Biochemist: How does a small binder grip a surface crowded with charged and polar groups, which water already satisfies well? The target is a DUF2288 domain-containing protein from Gammaproteobacteria.

Target sequence: MTTEEKPDPRTLLNRETARIGWSELERHFASGAMVTVSHELDLVEVGARFIEDDKKAVAAWLEGGYLRRTGEEEAQRWSAQDATLWCVVVAPWVLVQEPR

Starting 92-residue minibinder: QLIRIDYDNADFQSAEGVRRVANRVIYALDQEGGQEAVEYYLDMLRERAEEAASLRRGVLEILRHIMAYYREHPEEADVYREVRRLYLELAR

The predicted pose of the binder on its target:
């Protein structure tokens, strides 16, 4: 079989989701790169739309409150808790989601 | 809503591949919760383990990583027990 397969972005991101401690994430918040993802969404699906540059999907999620730039209140809470978050990096963005 | 896990393209033969699958299963269990989710994701791993001896060895390693994670989360003891039960079954 000589068929070349190009990986679906979701396949690549499926392999890259990790739990990362706040001490490693803090600089991404400080630089404004951090985006909080609602529990309603799968980080891999969101990351795929960022890779695909699907501006309509991302805008809809932002308008609906499913995504938002991580705020000071969240950052302070996570710092105080020494939190560990689910994380997917799609440069320049760092997508994070609290464990349930 | 069930989290998709790409078992067909995963590398069950490498330590990195095993760890990545384990992370996705943990993520899925964390996001979905409940006995139905546990059964669903563990049944998928069992099916993969039954396909070949080399896949069975990979699944055993995946289950070891999942158990190690849940050992540190005593509030999820039911998940730990179910994963351990499958591990012991496949390790027979």
């Amino acid at each position: 079989m000589t068929t070349e397969e190009k990986p679906d972005p979701r396949t690549l991101l499926n392999r890259e989701t990790a739990r990362i401690g706040w001490s490693e994430l803090e600089r991404h918040f400080a630089s404004g790169a951090m985006v909080t993802v609602s529990h309603e969404l799968d980080l891999v699906e969101v990351g795929a739309r960022f890779i695909e540059d699907d501006k309509k999907a991302v805008a809809a999620w932002l308008e609906g409150g499913y995504l938002r730039r991580t705020g000071e209140e969240e950052a302070q809470r996570w710092s105080a808790q020494d939190a560990t978050l689910w994380c997917v990096v799609v440069a320049p963005w760092v997508l994070v989601q609290e464990p349930r | 809503q069930l989290i998709r896990i790409d078992y067909d393209n995963a590398d069950f033969q490498s330590a990195e591949g095993v760890r990545r699958v384990a992370n996705r299963v943990i993520y899925a269990l964390d996001q979905e919760g409940g006995q139905e989710a546990v059964e669903y994701y563990l049944d998928m791993l069992r099916e993969r383990a039954e396909e070949a001896a080399s896949l069975r060895r990979g699944v055993l390693e995946i289950l070891r990583h999942i158990m190690a994670y849940y050992r540190e989360h005593p509030e999820e003891a039911d998940v730990y027990r179910e994963v351990r039960r499958l591990y012991l079954e496949l390790a027979r």

Structural biologist: It has to replace that water with well-placed partners and cover what nonpolar surface there is. All structures and binding effects here are computed, not measured. The starting design has no reliable pose.

Biochemist: With binder mutations Q31R and G33Q, is binding tightened or loosened?

Structural biologist: Tightened, the prediction says. A defined pose appears. R31, on the binder's first helix, hydrogen-bonds to target H39 and the E98 backbone, lies against Q97 and R100, and bonds to R100 through its own backbone. Loop residue Q33 only grazes R100. Arginine's reach and hydrogen-bond donors plausibly help, though the mutations arrive together. This becomes the baseline.

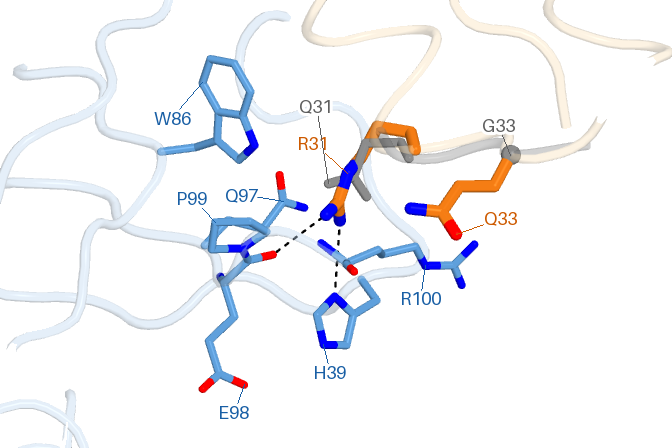
Q31R and G33Q near target H39, Q97, E98 and R100, with old side chains gray, new ones orange and target residues blue. Only one of the repeated predictions is pictured each time, with dashes for its possible hydrogen bonds; only those that persist from model to model count as bonds in the text.

Biochemist: If the baseline acquires E16A, D30N and A52G, which way does binding move?

Structural biologist: Sharply downward, most likely, with no dependable pose. Binder positions 16 and 52 have no steady contacts to lose. D30, however, hydrogen-bonds to target W86 and the R100 backbone and rests against P99, making it the suspect.

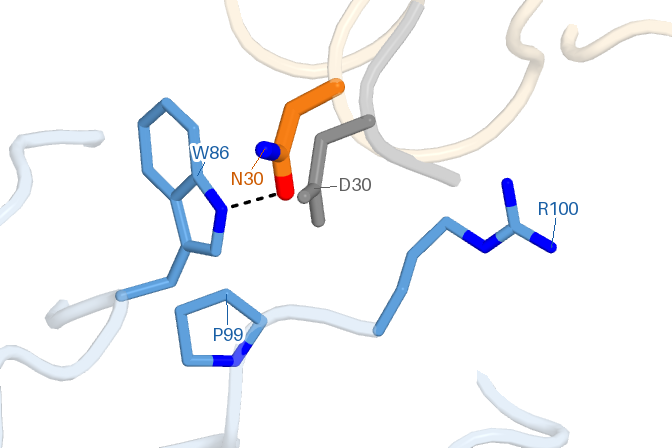
D30N with target W86, P99 and R100.

Biochemist: After D6K, D30W and R31D, does binding go down?

Structural biologist: Yes, steeply in the prediction, and the pose becomes uncertain. Binder D6 only brushes target T11 and N14, so the helix mutations probably matter more. Tryptophan cannot accept a hydrogen bond as D30 does, and aspartate lacks R31's length and donors.

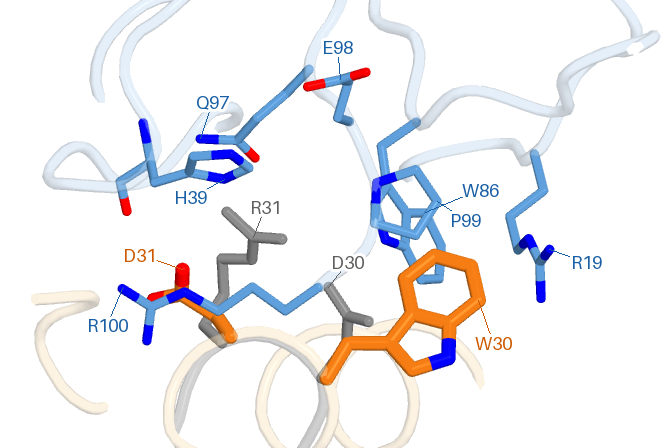
D30W and R31D laid onto the earlier pose, near target H39, W86 and R100.

Biochemist: Summarise the binding consequence of R20G with D30N.

Structural biologist: Reduced predicted binding. Binder position 20 touches the target only lightly either way. N30 keeps target P99 and R100 but loses W86, perhaps because an amide accepts the indole's hydrogen bond less well than a carboxylate. Binder R31 trades target Q97 and E98 for backbone bonds to H39 and L41.

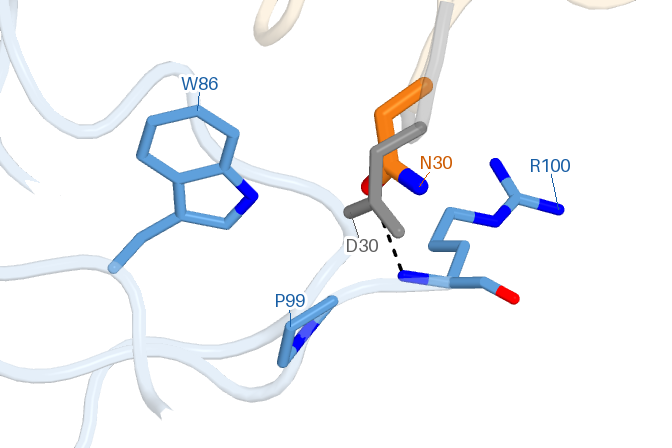
D30N beside target W86, P99 and R100.

Biochemist: Do E16A, R20G and A52G together tighten or loosen binding?

Structural biologist: Tighten it, by the look of the model. The pose shifts, binder A16 settles against target R15, and binder N23 gains hydrogen bonds to the backbone of target N14 and R15. G20 still barely touches, and G52 makes no steady contact. Smaller side chains may let the helix seat differently. All three enter the baseline, which strengthens the suspicion of D30N in the earlier losses.

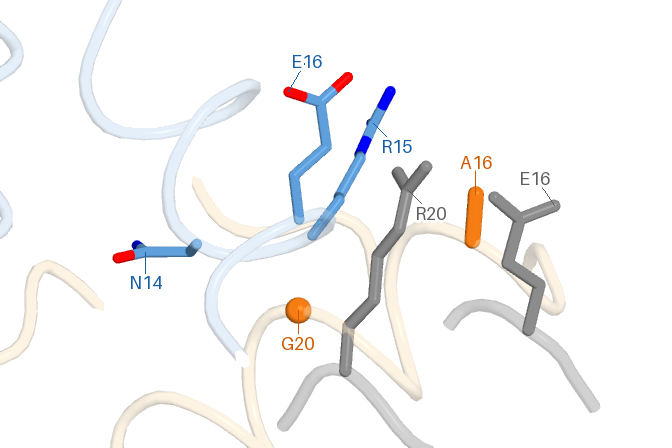
R20G and E16A facing target N14, R15 and E16.

Biochemist: Suppose it acquires G17W, R31W and H73E. Where does binding go?

Structural biologist: Far downward, most likely, with no trustworthy pose. Binder G17 and H73 only skim target R15 and R19. R31 bonds to the backbone of target H39 and E98, despite the like charge of nearby R100, and a rigid indole probably cannot reproduce that bridge.

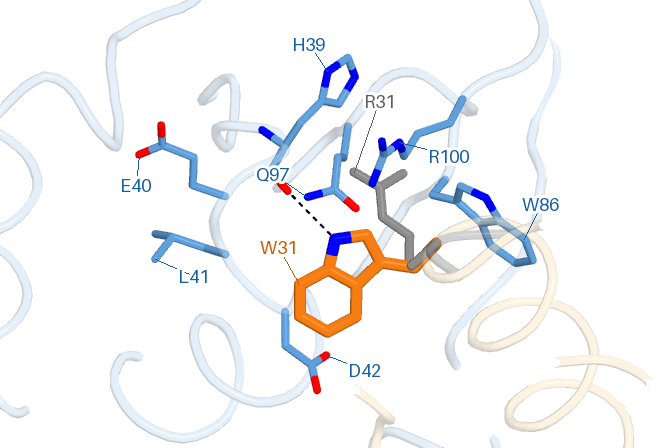
R31W among target H39, L41, Q97 and R100.

Biochemist: Does binding drop after D30N and I62V?

Structural biologist: Yes, a large drop is predicted. Position 62, on the binder's third helix, has no steady target contact. N30 loses aspartate's hydrogen bonds and merely grazes target W86 and R100. The pose shifts, undoing binder A16's packing and N23's backbone bonds. Even a similar shape seems insufficient at 30.

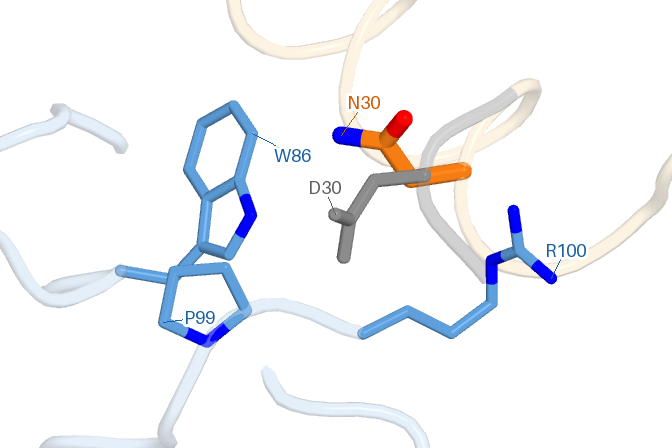
D30N near target W86, P99 and R100.

Biochemist: What is the consequence of G20E with I26F?

Structural biologist: Greatly reduced binding, as modelled. Binder E20 gains packing on target T11, N14 and R15, and a hydrogen bond to N14. But F26 barely reaches target W86, which isoleucine packs against, and binder I3 leaves target D42. The new contacts may come at the expense of the helix's overall fit.

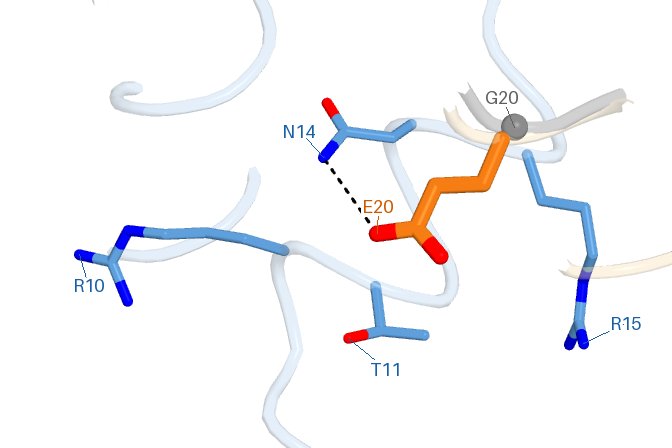
G20E with target R10, T11, N14 and R15.

Biochemist: With D30Y and R31K, is binding tighter or looser?

Structural biologist: Much looser, by prediction, and no convincing pose remains. Tyrosine puts a bulky ring where D30 meets target W86 and P99. Lysine keeps R31's charge but lacks the broad guanidinium suited to bridging backbone carbonyls. Either could be responsible.

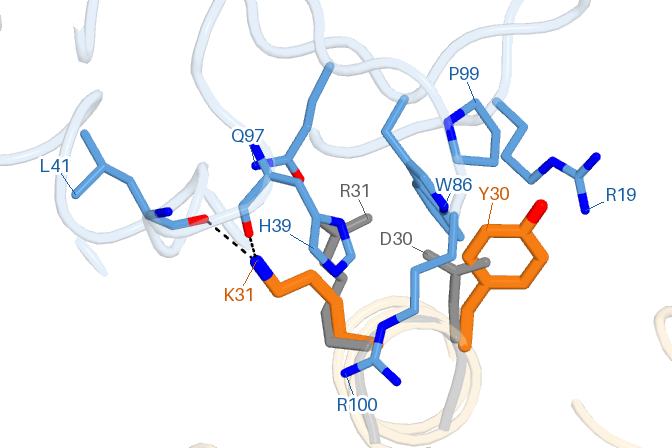
R31K and D30Y near target H39, W86 and R100.

Biochemist: If the baseline takes G20M and D30I, which way does binding move?

Structural biologist: Strongly downward, most likely, again without a settled pose. Isoleucine's side chain cannot replace D30's hydrogen bonds to target W86 and R100, and methionine may crowd target N14 and R15.

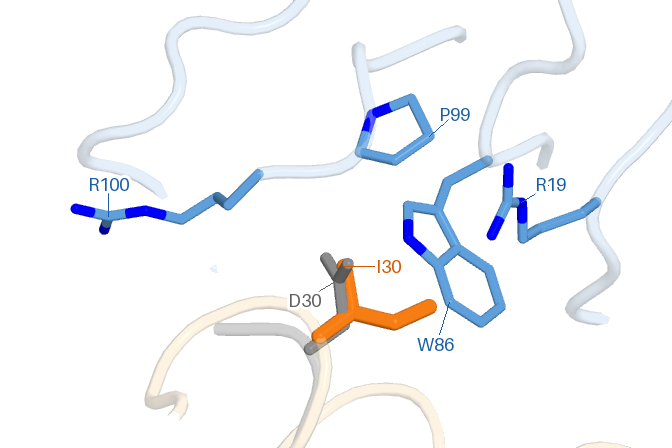
D30I laid onto the earlier pose, with target R19, W86, P99 and R100.

Biochemist: After I3N and I26V, does binding fall?

Structural biologist: Yes, heavily in the model. Binder loop residue I3 packs on target D42, whereas asparagine only brushes E45. V26 still packs on target W86. Binder R24 gains a hydrogen bond to target N14, and D30 gains packing on R100, but binder A16 and N23 lose their hold around target R15. Trimming these hydrophobic side chains may unseat the helix.

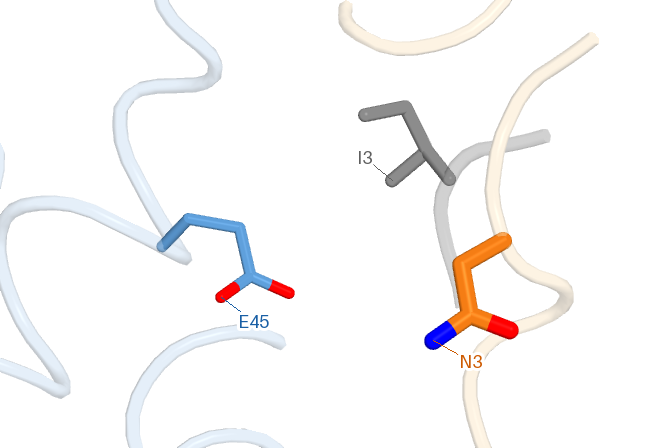
I3N near target E45, with the old binder laid onto the new pose.

Biochemist: Summarise the effect of R24I with D30S.

Structural biologist: Much weaker predicted binding, with no reliable placement. Binder R24 lies against target N14 and forms a salt bridge with D42, which isoleucine cannot do. Serine is probably too short for D30's bonds, so two polar anchors may go at once.

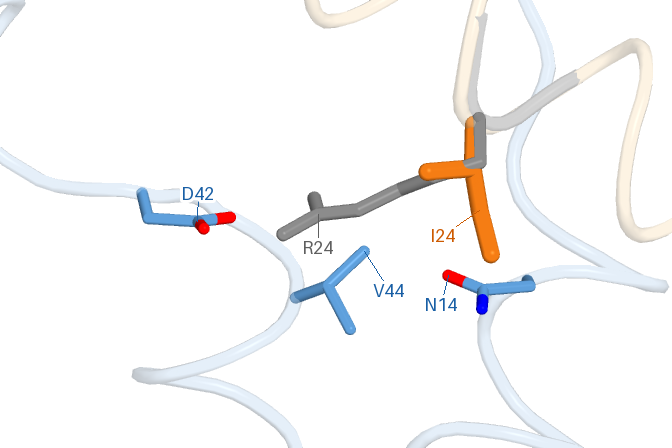
R24I laid onto the earlier pose, with target N14, D42 and V44.

Biochemist: Do I62V and Y69Q tighten or loosen binding?

Structural biologist: Tighten it, going by the prediction. V62 still has no steady target contact. Also on the third helix, Y69 hydrogen-bonds to target R19, while Q69 barely touches it. Elsewhere, the binder's own R19 gains a salt bridge with target E16. That may help, but the local contacts do not explain the gain. Both mutations join the baseline.

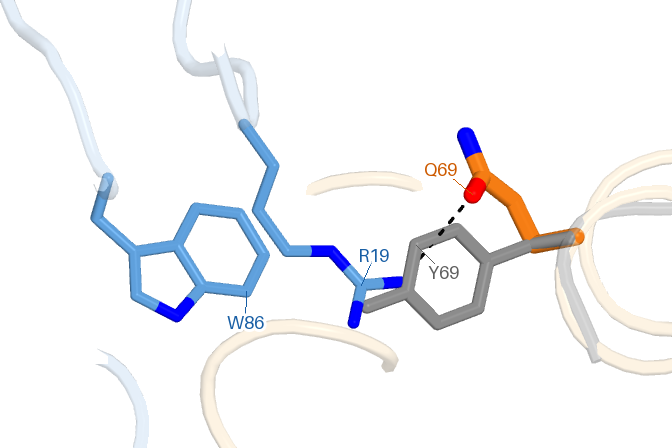
Y69Q beside target R19 and W86.

Biochemist: With G20A and R31D added, where does binding head?

Structural biologist: Far downward, most likely, and the pose is no longer credible. Alanine adds just a methyl group near target N14 and R15. Aspartate reverses R31's charge and would repel the target E98 carbonyl that arginine bonds to, so it seems the likelier cause.

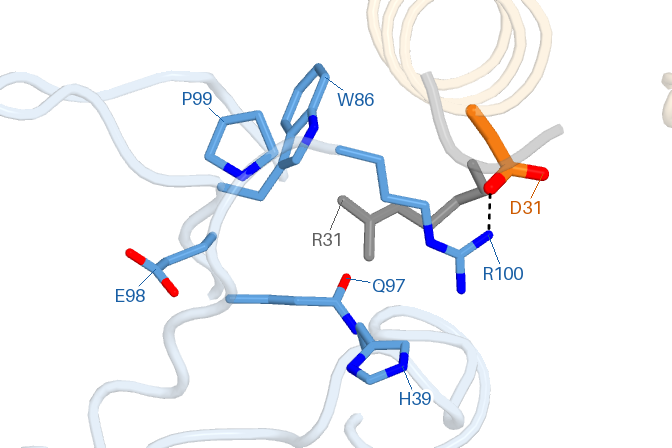
R31D among target H39, Q97, E98 and R100.

Biochemist: After A16D, I26W and H73F, does binding go down?

Structural biologist: No, it is predicted to rise. Binder D16 keeps the packing on target R15. W26 packs on target R19 as well as W86, and loop residue F73 packs on target R19 and T84, where histidine has no steady contact. Binder D30 gains a salt bridge with target R19. The rings may hold that arginine in place, though no mutation is isolated. All three enter the baseline.

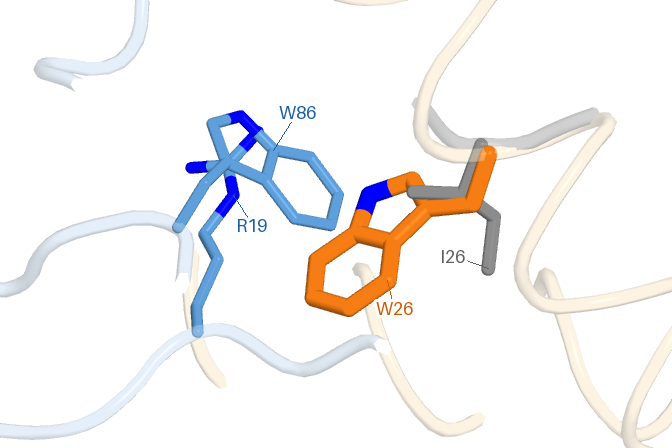
I26W with target R19 and W86.

Biochemist: And the consequence of N23D, R24Y and D30L?

Structural biologist: Severely reduced predicted binding, in a different pose. Binder D23 bonds to the backbone of target R69 instead of N14, R15 and T17. Y24 lies on target A59, abandoning the D42 salt bridge. L30 leaves target R19 and W86 for A33, P92 and W93. Losing these polar anchors together probably releases the helix from its site.

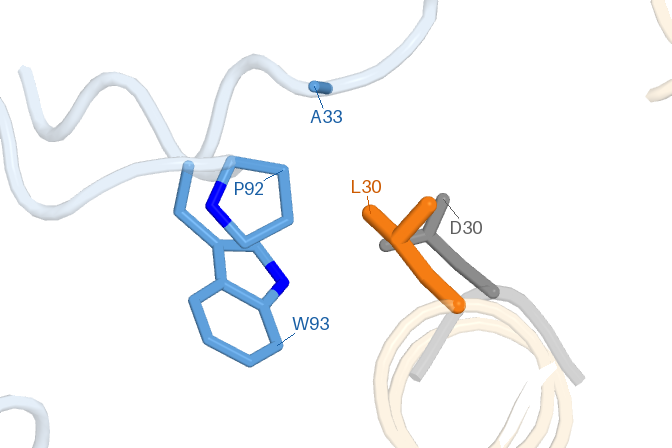
D30L near target A33, P92 and W93, with the old binder laid onto the new pose.

Biochemist: Which design is best overall?

Structural biologist: The baseline carrying E16D, R20G, I26W, Q31R, G33Q, A52G, I62V, Y69Q and H73F relative to the start. Its predicted binding is far better, with a confidently modelled interface.

Final sequence: QLIRIDYDNADFQSADGVRGVANRVWYALDREQGQEAVEYYLDMLRERAEEGASLRRGVLEVLRHIMAQYREFPEEADVYREVRRLYLELAR

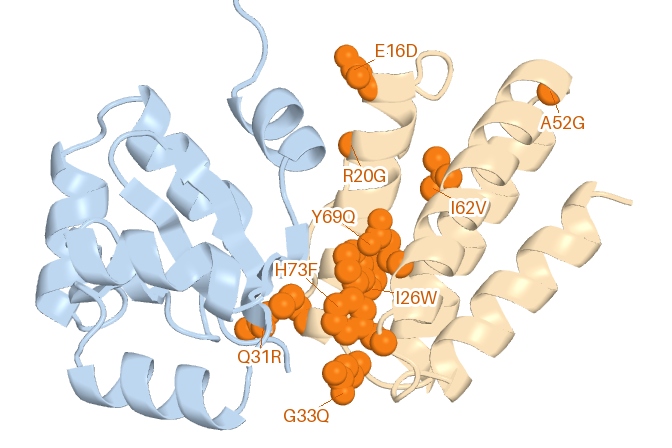
The final complex, target pale blue and binder pale orange, with side chains that differ from the start as orange spheres.

Biochemist: What does this target want from a binder?

Structural biologist: The predictions favor an interface carried by the first helix. Aspartate at binder 30 engages target R19, W86 and the R100 backbone, and arginine at 31 bridges the H39 and E98 backbone. Binder N23 bonds to the backbone of target N14, R15 and T17, while binder arginines 19 and 24 pair with target E16 and D42. Binder Y27, never varied, bonds to target Q97 and the L43 backbone and packs on W86.

Around these, the models favor tryptophan at binder 26 and phenylalanine at 73 against target R19, isoleucine at 3 against D42, glutamine at 33 beside R100, and glycine at 20. Size alone is no guide at 26, since the phenylalanine design fares badly. Above all, they argue against replacing D30 or R31, even with asparagine or lysine. Every design that does so has weaker predicted binding, although each also carries other mutations.